Student: The target is an antitoxin epsilon/PezA domain-containing protein from Oscillospiraceae.

Target sequence: MNSSYEFSLRQEILLEKGADILGSISRFGRRNNIPLSDRTNPVNVMYALVWHAKHDILDARTESELDQIDTQFDLARRFSAGIGA

Starting minibinder: SLDELIDYIKELLEELGFDVEGIDEADELIEAIVDYLEKNGIDPDEKLDKIKKMDESDQMMELFKLIAKVQSAQN

Predicted starting complex, target first:
Amino acid sequence: MNSSYEFSLRQEILLEKGADILGSISRFGRRNNIPLSDRTNPVNVMYALVWHAKHDILDARTESELDQIDTQFDLARRFSAGIGA
Amino acid sequence: SLDELIDYIKELLEELGFDVEGIDEADELIEAIVDYLEKNGIDPDEKLDKIKKMDESDQMMELFKLIAKVQSAQN
Repeated sequence: MNSSYEFSLRQEILLEKGADILGSISRFGRRNNIPLSDRTNPVNVMYALVWHAKHDILDARTESELDQIDTQFDLARRFSAGIGA
Repeated sequence: SLDELIDYIKELLEELGFDVEGIDEADELIEAIVDYLEKNGIDPDEKLDKIKKMDESDQMMELFKLIAKVQSAQN
């Protein structure tokens, strides 16, 4: 089994997960007329968190780094679900 | 408002075993987590002095990154 292949596959899964979360948050923001410029709105903070975490995926070198990214995704998704996104 | 994120962060920290009752400010929460990580020999990555100079929105993002490190340390 090729561990480099498995690591790359996990990166792809996380990229898709991140994109799905960003899409959900973005749709919620538009539906609720939340201006993108309002940096103090929790929706925009969660969007920024997921956006930066997603951009870290391809630079990750270890499973631990991917675990940290995945945890940040889960925290953002949990919050978003709680507000109806 | 960022107060909603503070409430969420306090809920997360209580689930992780922290006593955060009466703490209402981001910088106080950051200090509590950094202290925990250091006592457990874990590098928080960003220096406390740098995080304290960030605006509150950036501090919220740093808080979630720190919480992810706490969760990893307990698992």

Tutor: Every structure and binding outcome here is computed, not measured.

Student: What does M60I do? The binder's Met60 only grazes target Val45.

Tutor: It is expected to enhance affinity, so this design becomes the parent. Ile60 also just grazes Val45. Binder Ala68 gains contact with target Gln68, while hydrogen bonds elsewhere are lost, so the contacts offer no clear explanation.

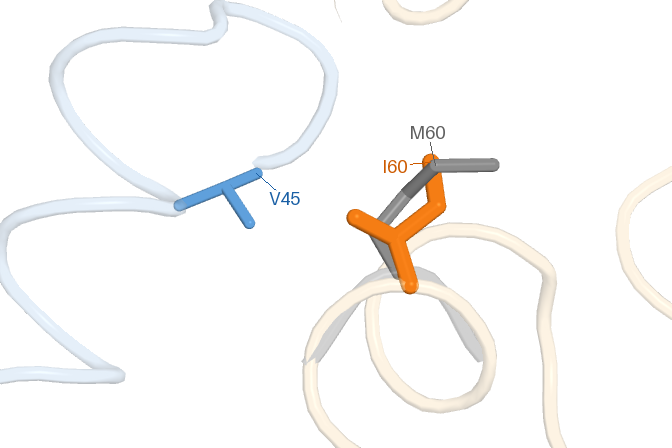
M60I beside target Val45, with the old side chain gray, the new one orange and target residues blue. In every panel, a dashed line is a polar contact in that particular model; the text goes by what most predictions agree on, which may be fewer bonds.

Student: And Y8S? Binder Tyr8 lies against target Leu75, Arg78 and Phe79 and hydrogen-bonds to the Leu75 backbone.

Tutor: That is a predicted loss. Ser8 keeps only Phe79, and is probably too short to replace the ring's packing or reach that backbone.

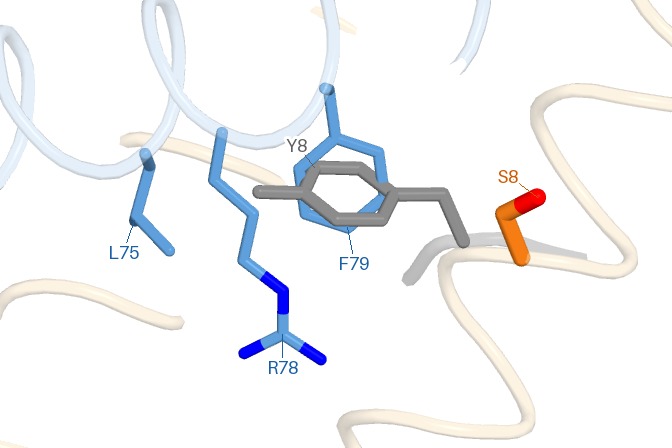
Y8S with target Leu75, Arg78 and Phe79.

Student: What about S72K, where the binder's fourth helix brushes target Ser64 and Gln68?

Tutor: It is expected to reduce affinity sharply. Lys72 meets target Ser64 and forms a salt bridge with target Asp67, favorable-looking contacts that leave the result unexplained.

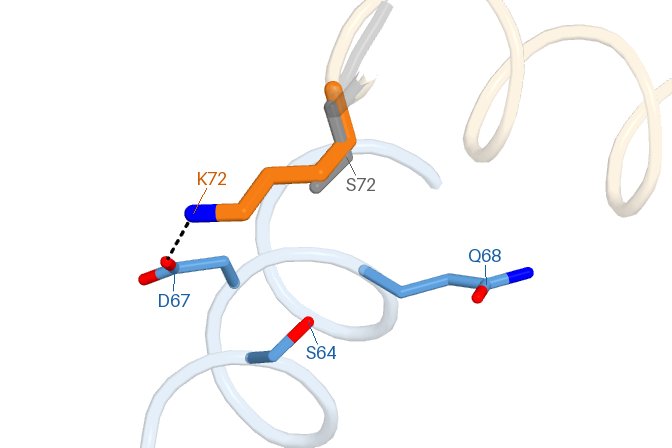
S72K with target Ser64, Asp67 and Gln68.

Student: E11D shortens a binder glutamate that lightly touches target Arg78. Does that matter?

Tutor: Yes, it brings a predicted loss. Asp11 has no stable target contact, suggesting that the charge needs glutamate's reach.

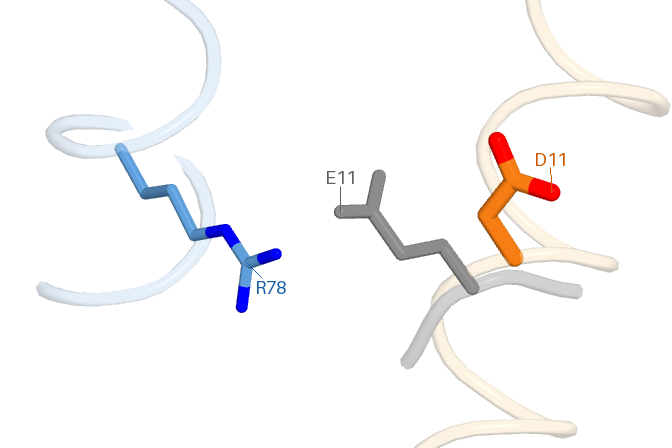
E11D near target Arg78.

Student: How does L12Y+Q71H fare? Binder Leu12 rests on target Leu75, and binder Gln71 skims target Thr71.

Tutor: The predicted loss is large. Tyr12 spreads over target Leu75, Arg78 and Phe79, and His71 meets Thr71, but binder Tyr8 shifts its hydrogen bond from Leu75 to target Gly82. The tyrosines may compete for space, though neither substitution is isolated.

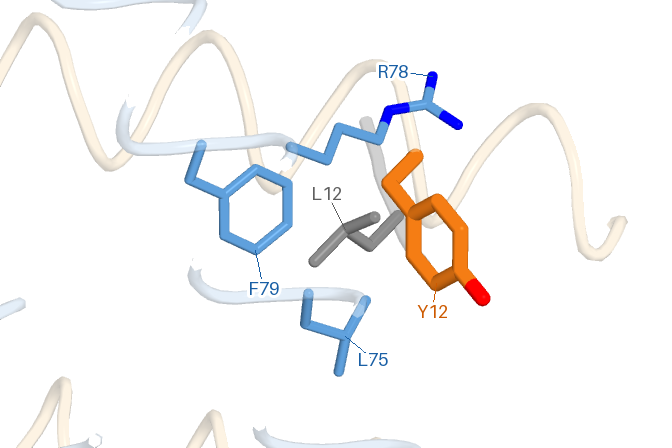
L12Y with target Leu75, Arg78 and Phe79.

Student: And L12M alone, at that same contact with target Leu75?

Tutor: It is expected to reduce affinity greatly. Met12 still touches Leu75, so the cause is unclear; perhaps leucine's branched shape fits better than a flexible chain.

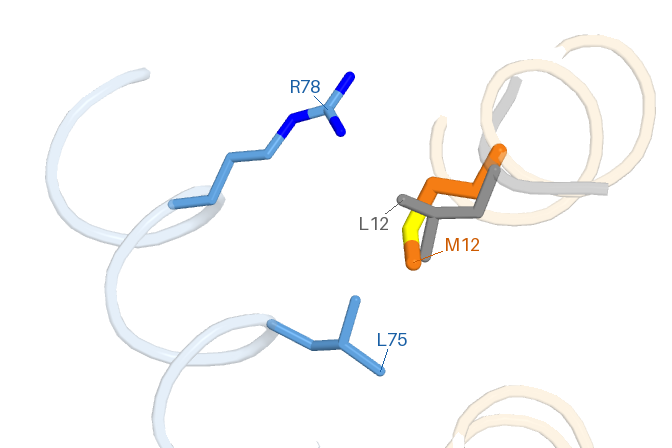
L12M with target Leu75 and Arg78.

Student: What of M61G+A68N? Binder Met61 contacts target Ala48 and Leu49, while binder Ala68 contacts target Gln68 and Thr71.

Tutor: A large predicted loss follows, and the binder cannot be placed reliably. Glycine removes a nonpolar side chain and may weaken the helix, while asparagine may crowd its site. Either could be responsible.

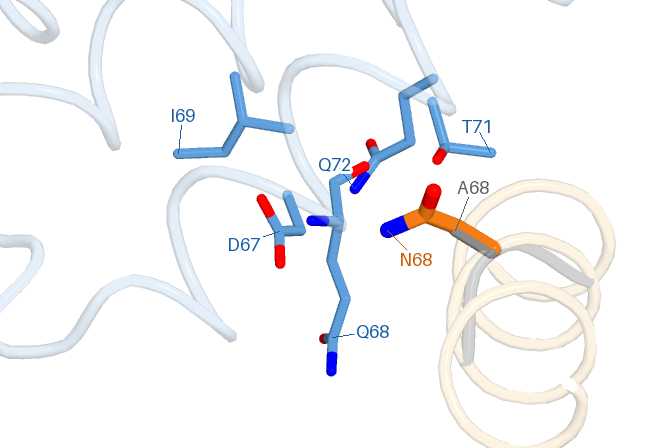
A68N overlaid on the parent's pose, near target Gln68, Thr71 and Gln72.

Student: Binder Glu4, in the first helix, leans on target Pro42. What does E4D do?

Tutor: Predicted affinity is about unchanged, and the parent stays. Asp4 only brushes target Pro42 and Phe79, so the glutamate's packing seems to contribute little.

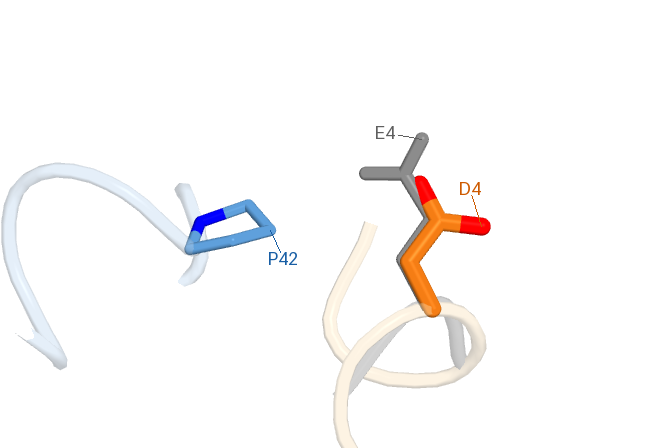
E4D beside target Pro42.

Student: And E15M? Binder Glu15 forms a salt bridge with target Arg78.

Tutor: This is expected to reduce affinity severely, and the bound arrangement becomes uncertain. Methionine is similar in length but uncharged, which suggests that the charge pairing matters.

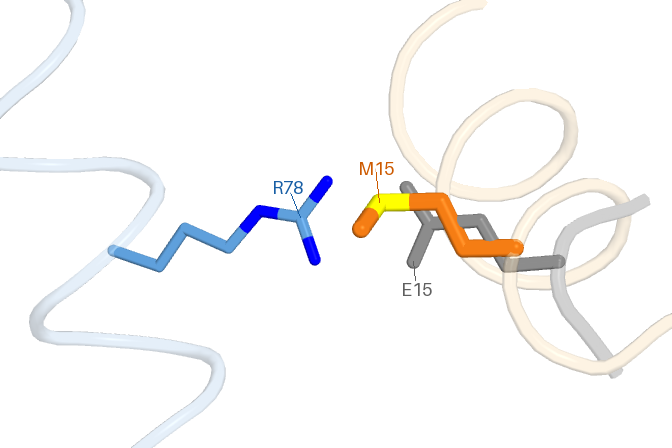
E15M overlaid on the parent's pose, near target Arg78.

Student: Y8L+M61F changes the binder's tyrosine on target Leu75, Arg78 and Phe79, and its methionine on target Ala48 and Leu49. What follows?

Tutor: A steep predicted loss. Phe61 keeps the methionine's partners and adds target His52, while Leu8 touches target Phe79 and Gly82 without the hydrogen bond. Losing tyrosine plausibly contributes, but the effects cannot be separated.

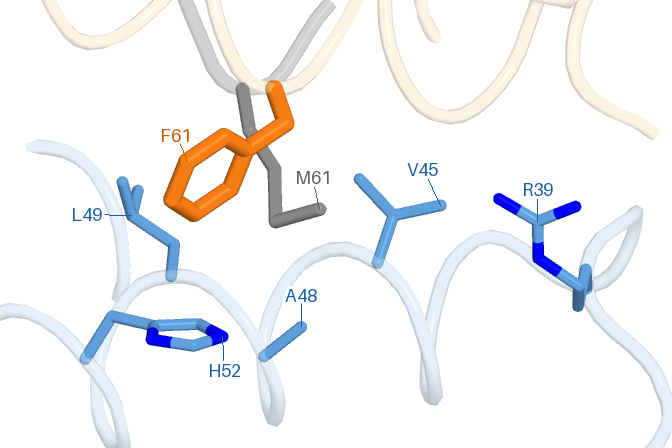
M61F with target Ala48, Leu49 and His52.

Student: What about L2M, where the binder's opening loop rests on target Thr40?

Tutor: No real change in affinity is predicted, so it is not kept. Met2 retains Thr40 and adds target Val45; an extra contact need not bring a benefit.

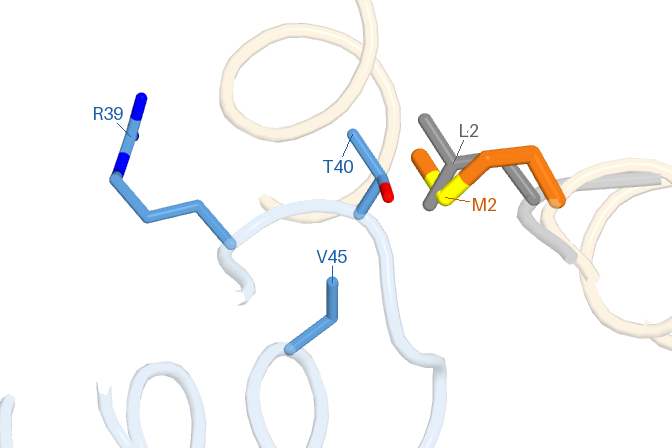
L2M with target Arg39, Thr40 and Val45.

Student: Can Y8M stand in for the binder's ring on target Leu75, Arg78 and Phe79?

Tutor: It is expected to reduce affinity. Met8 reaches target Phe79 and Gly82 but loses Leu75 and Arg78, so being nonpolar is apparently not enough.

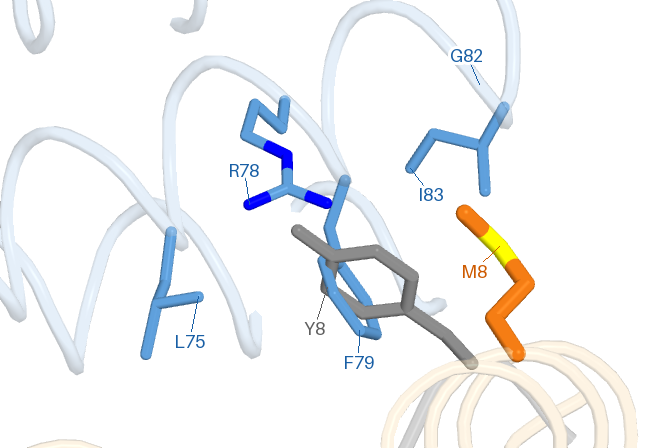
Y8M with target Leu75, Arg78, Phe79 and Gly82.

Student: And Y8I, replacing the same ring and its hydrogen bond to target Leu75?

Tutor: Here the predicted loss is large. Ile8 touches only target Phe79. With serine or methionine, binder Ile9 and Leu12 also gain contact with Phe79; that possible compensation is missing here.

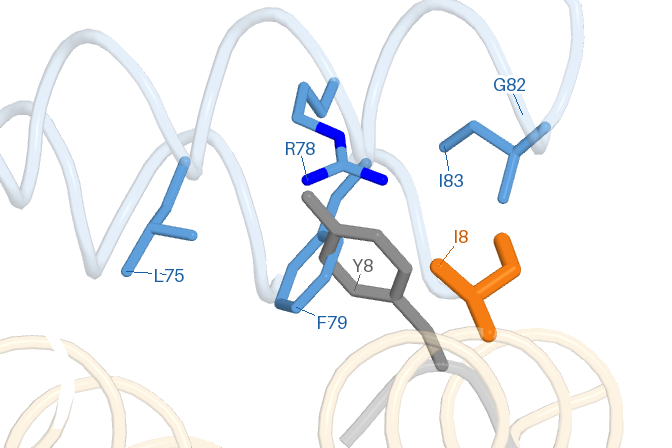
Y8I with target Leu75, Arg78 and Phe79.

Student: How about E4A+S57A? Binder Glu4 touches target Pro42, and binder Ser57 hydrogen-bonds to target Arg39.

Tutor: The pair gives a predicted gain and joins M60I in the new parent. Ala4 sits against target Phe79, and Ala57 against Arg39. Binder Ser1 gains a backbone hydrogen bond with target Thr40, and binder Leu2 adds target Asn41 and Pro42. Small, helix-favoring alanines may let the binder settle more snugly, though neither can be credited alone.

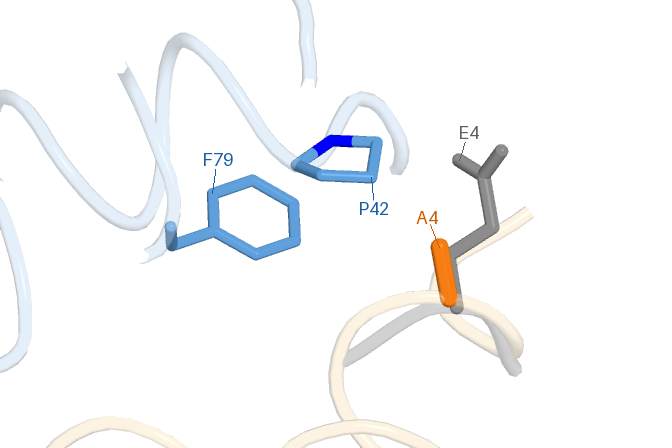
E4A with target Pro42 and Phe79.

Student: In this parent, binder Tyr8 still engages target Leu75, Arg78 and Phe79. What does Y8A do?

Tutor: It is expected to reduce affinity. Ala8 retains only Phe79, and binder Glu11 loses the salt bridge it makes with Arg78 in this parent. The ring may also help position its neighbors.

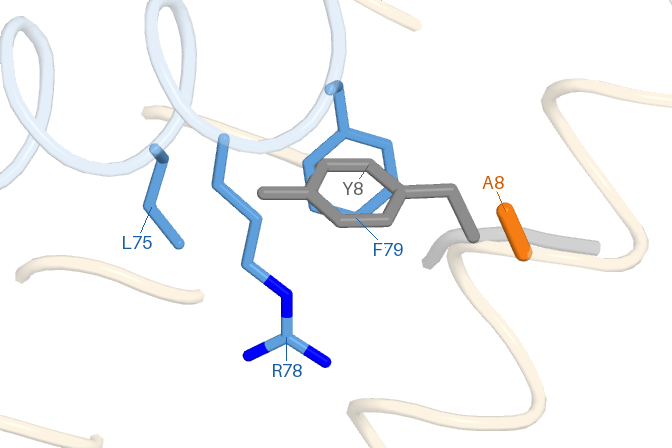
Y8A with target Leu75, Arg78 and Phe79.

Student: And S1W+L2Y? Binder Ser1 bonds to the backbone of target Thr40, and binder Leu2 covers target Thr40, Asn41, Pro42 and Val45.

Tutor: That design shows a large predicted loss. Trp1 lies over Thr40, Asn41 and Pro42 without the hydrogen bond, and Tyr2 finds no lasting contact. Together the rings may be too bulky for this spot.

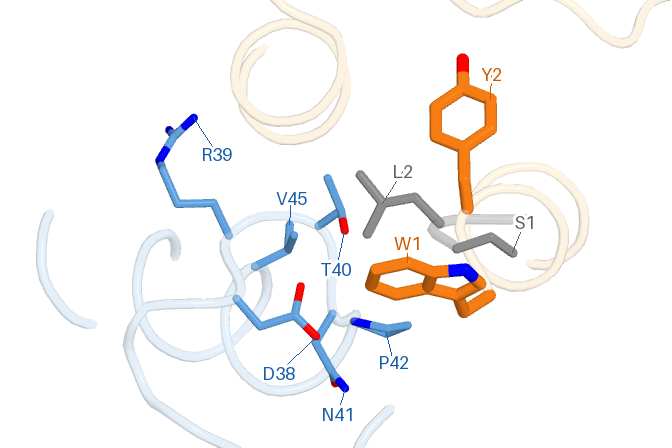
S1W+L2Y with target Thr40, Asn41, Pro42 and Val45.

Student: What happens with L5K+Y8L? Binder Leu5 sits among target Pro42, Val45, Met46 and Phe79, beside binder Tyr8 on target Leu75, Arg78 and Phe79.

Tutor: It is expected to reduce affinity strongly, and no dependable complex emerges. A charge in a nonpolar patch and the missing tyrosine could both contribute.

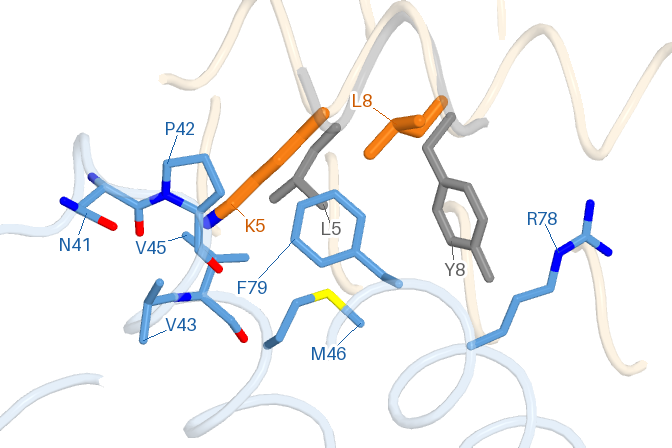
L5K+Y8L overlaid on the parent's pose, near target Pro42, Val45, Met46 and Phe79.

Student: And E15M+A68Q? Binder Glu15 pairs with target Arg78, and binder Ala68 touches target Gln68 and Thr71.

Tutor: The predicted loss is again large, with the binder's placement unresolved. E15M alone does this in the earlier parent, so we learn little about A68Q.

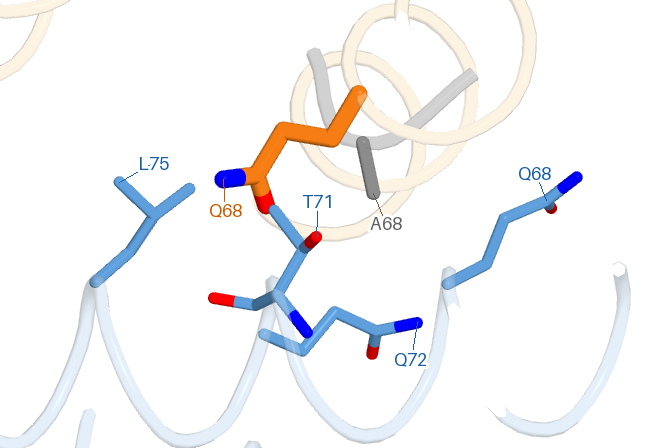
A68Q overlaid on the parent's pose, near target Gln68, Thr71, Gln72 and Leu75.

Student: What about Y8R+F64V? Binder Tyr8 spans target Leu75, Arg78 and Phe79, and binder Phe64 spans target Met46, Leu49 and Leu75.

Tutor: It is a predicted loss. Arg8 touches Phe79 and hydrogen-bonds to the Arg78 backbone, but brings like charges close together. Val64 trades Met46 for Phe79. Repulsion and altered packing may each play a part.

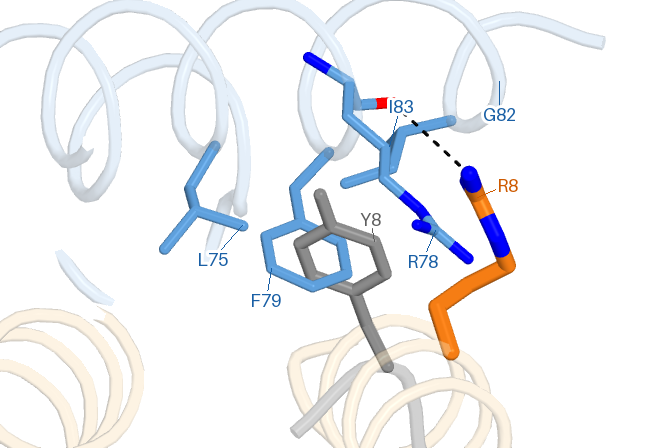
Y8R with target Leu75, Arg78 and Phe79.

Student: Which design is best overall?

Tutor: The one carrying E4A+S57A+M60I, with a large predicted gain over the start and a confidently modelled interface.

Final sequence: SLDALIDYIKELLEELGFDVEGIDEADELIEAIVDYLEKNGIDPDEKLDKIKKMDEADQIMELFKLIAKVQSAQN

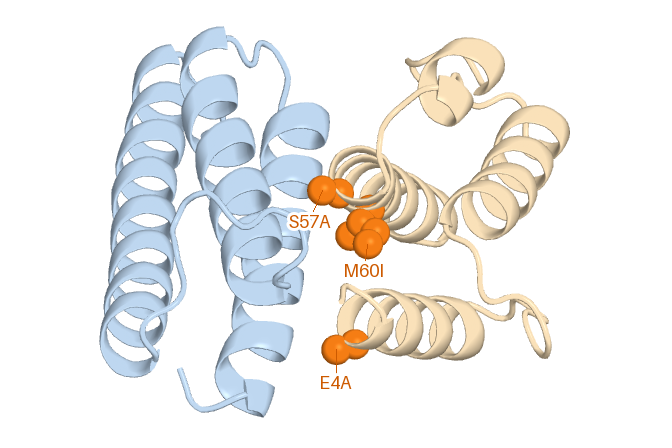
The final complex, with the target pale blue, the binder pale orange and the substituted side chains as orange spheres.

Student: So what does this target want from a binder?

Tutor: The predictions favor tyrosine at binder position 8, covering target Leu75, Arg78 and Phe79 while bonding to the Leu75 backbone. Every design replacing it fares worse. They also favor glutamates at 11 and 15 to reach target Arg78, and leucine at 12 against Leu75.

Binder Leu5, Ile60, Met61 and Phe64 supply nonpolar packing around target Val45, Met46 and Leu49, though only position 60 is varied alone. Binder Asp55 and Asp58 pair with target Arg39, but their importance is untested. The preferred design has small alanines at 4, 57 and 68, with its Ser1 and Leu2 against the target's Thr40 loop.

The predictions argue against removing the binder's charge at 15, shortening the acid at 11 or placing lysine at 72. Less certainly, because the substitutions come in pairs, they disfavor bulky rings at 1 and 2, lysine at 5 and glycine at 61.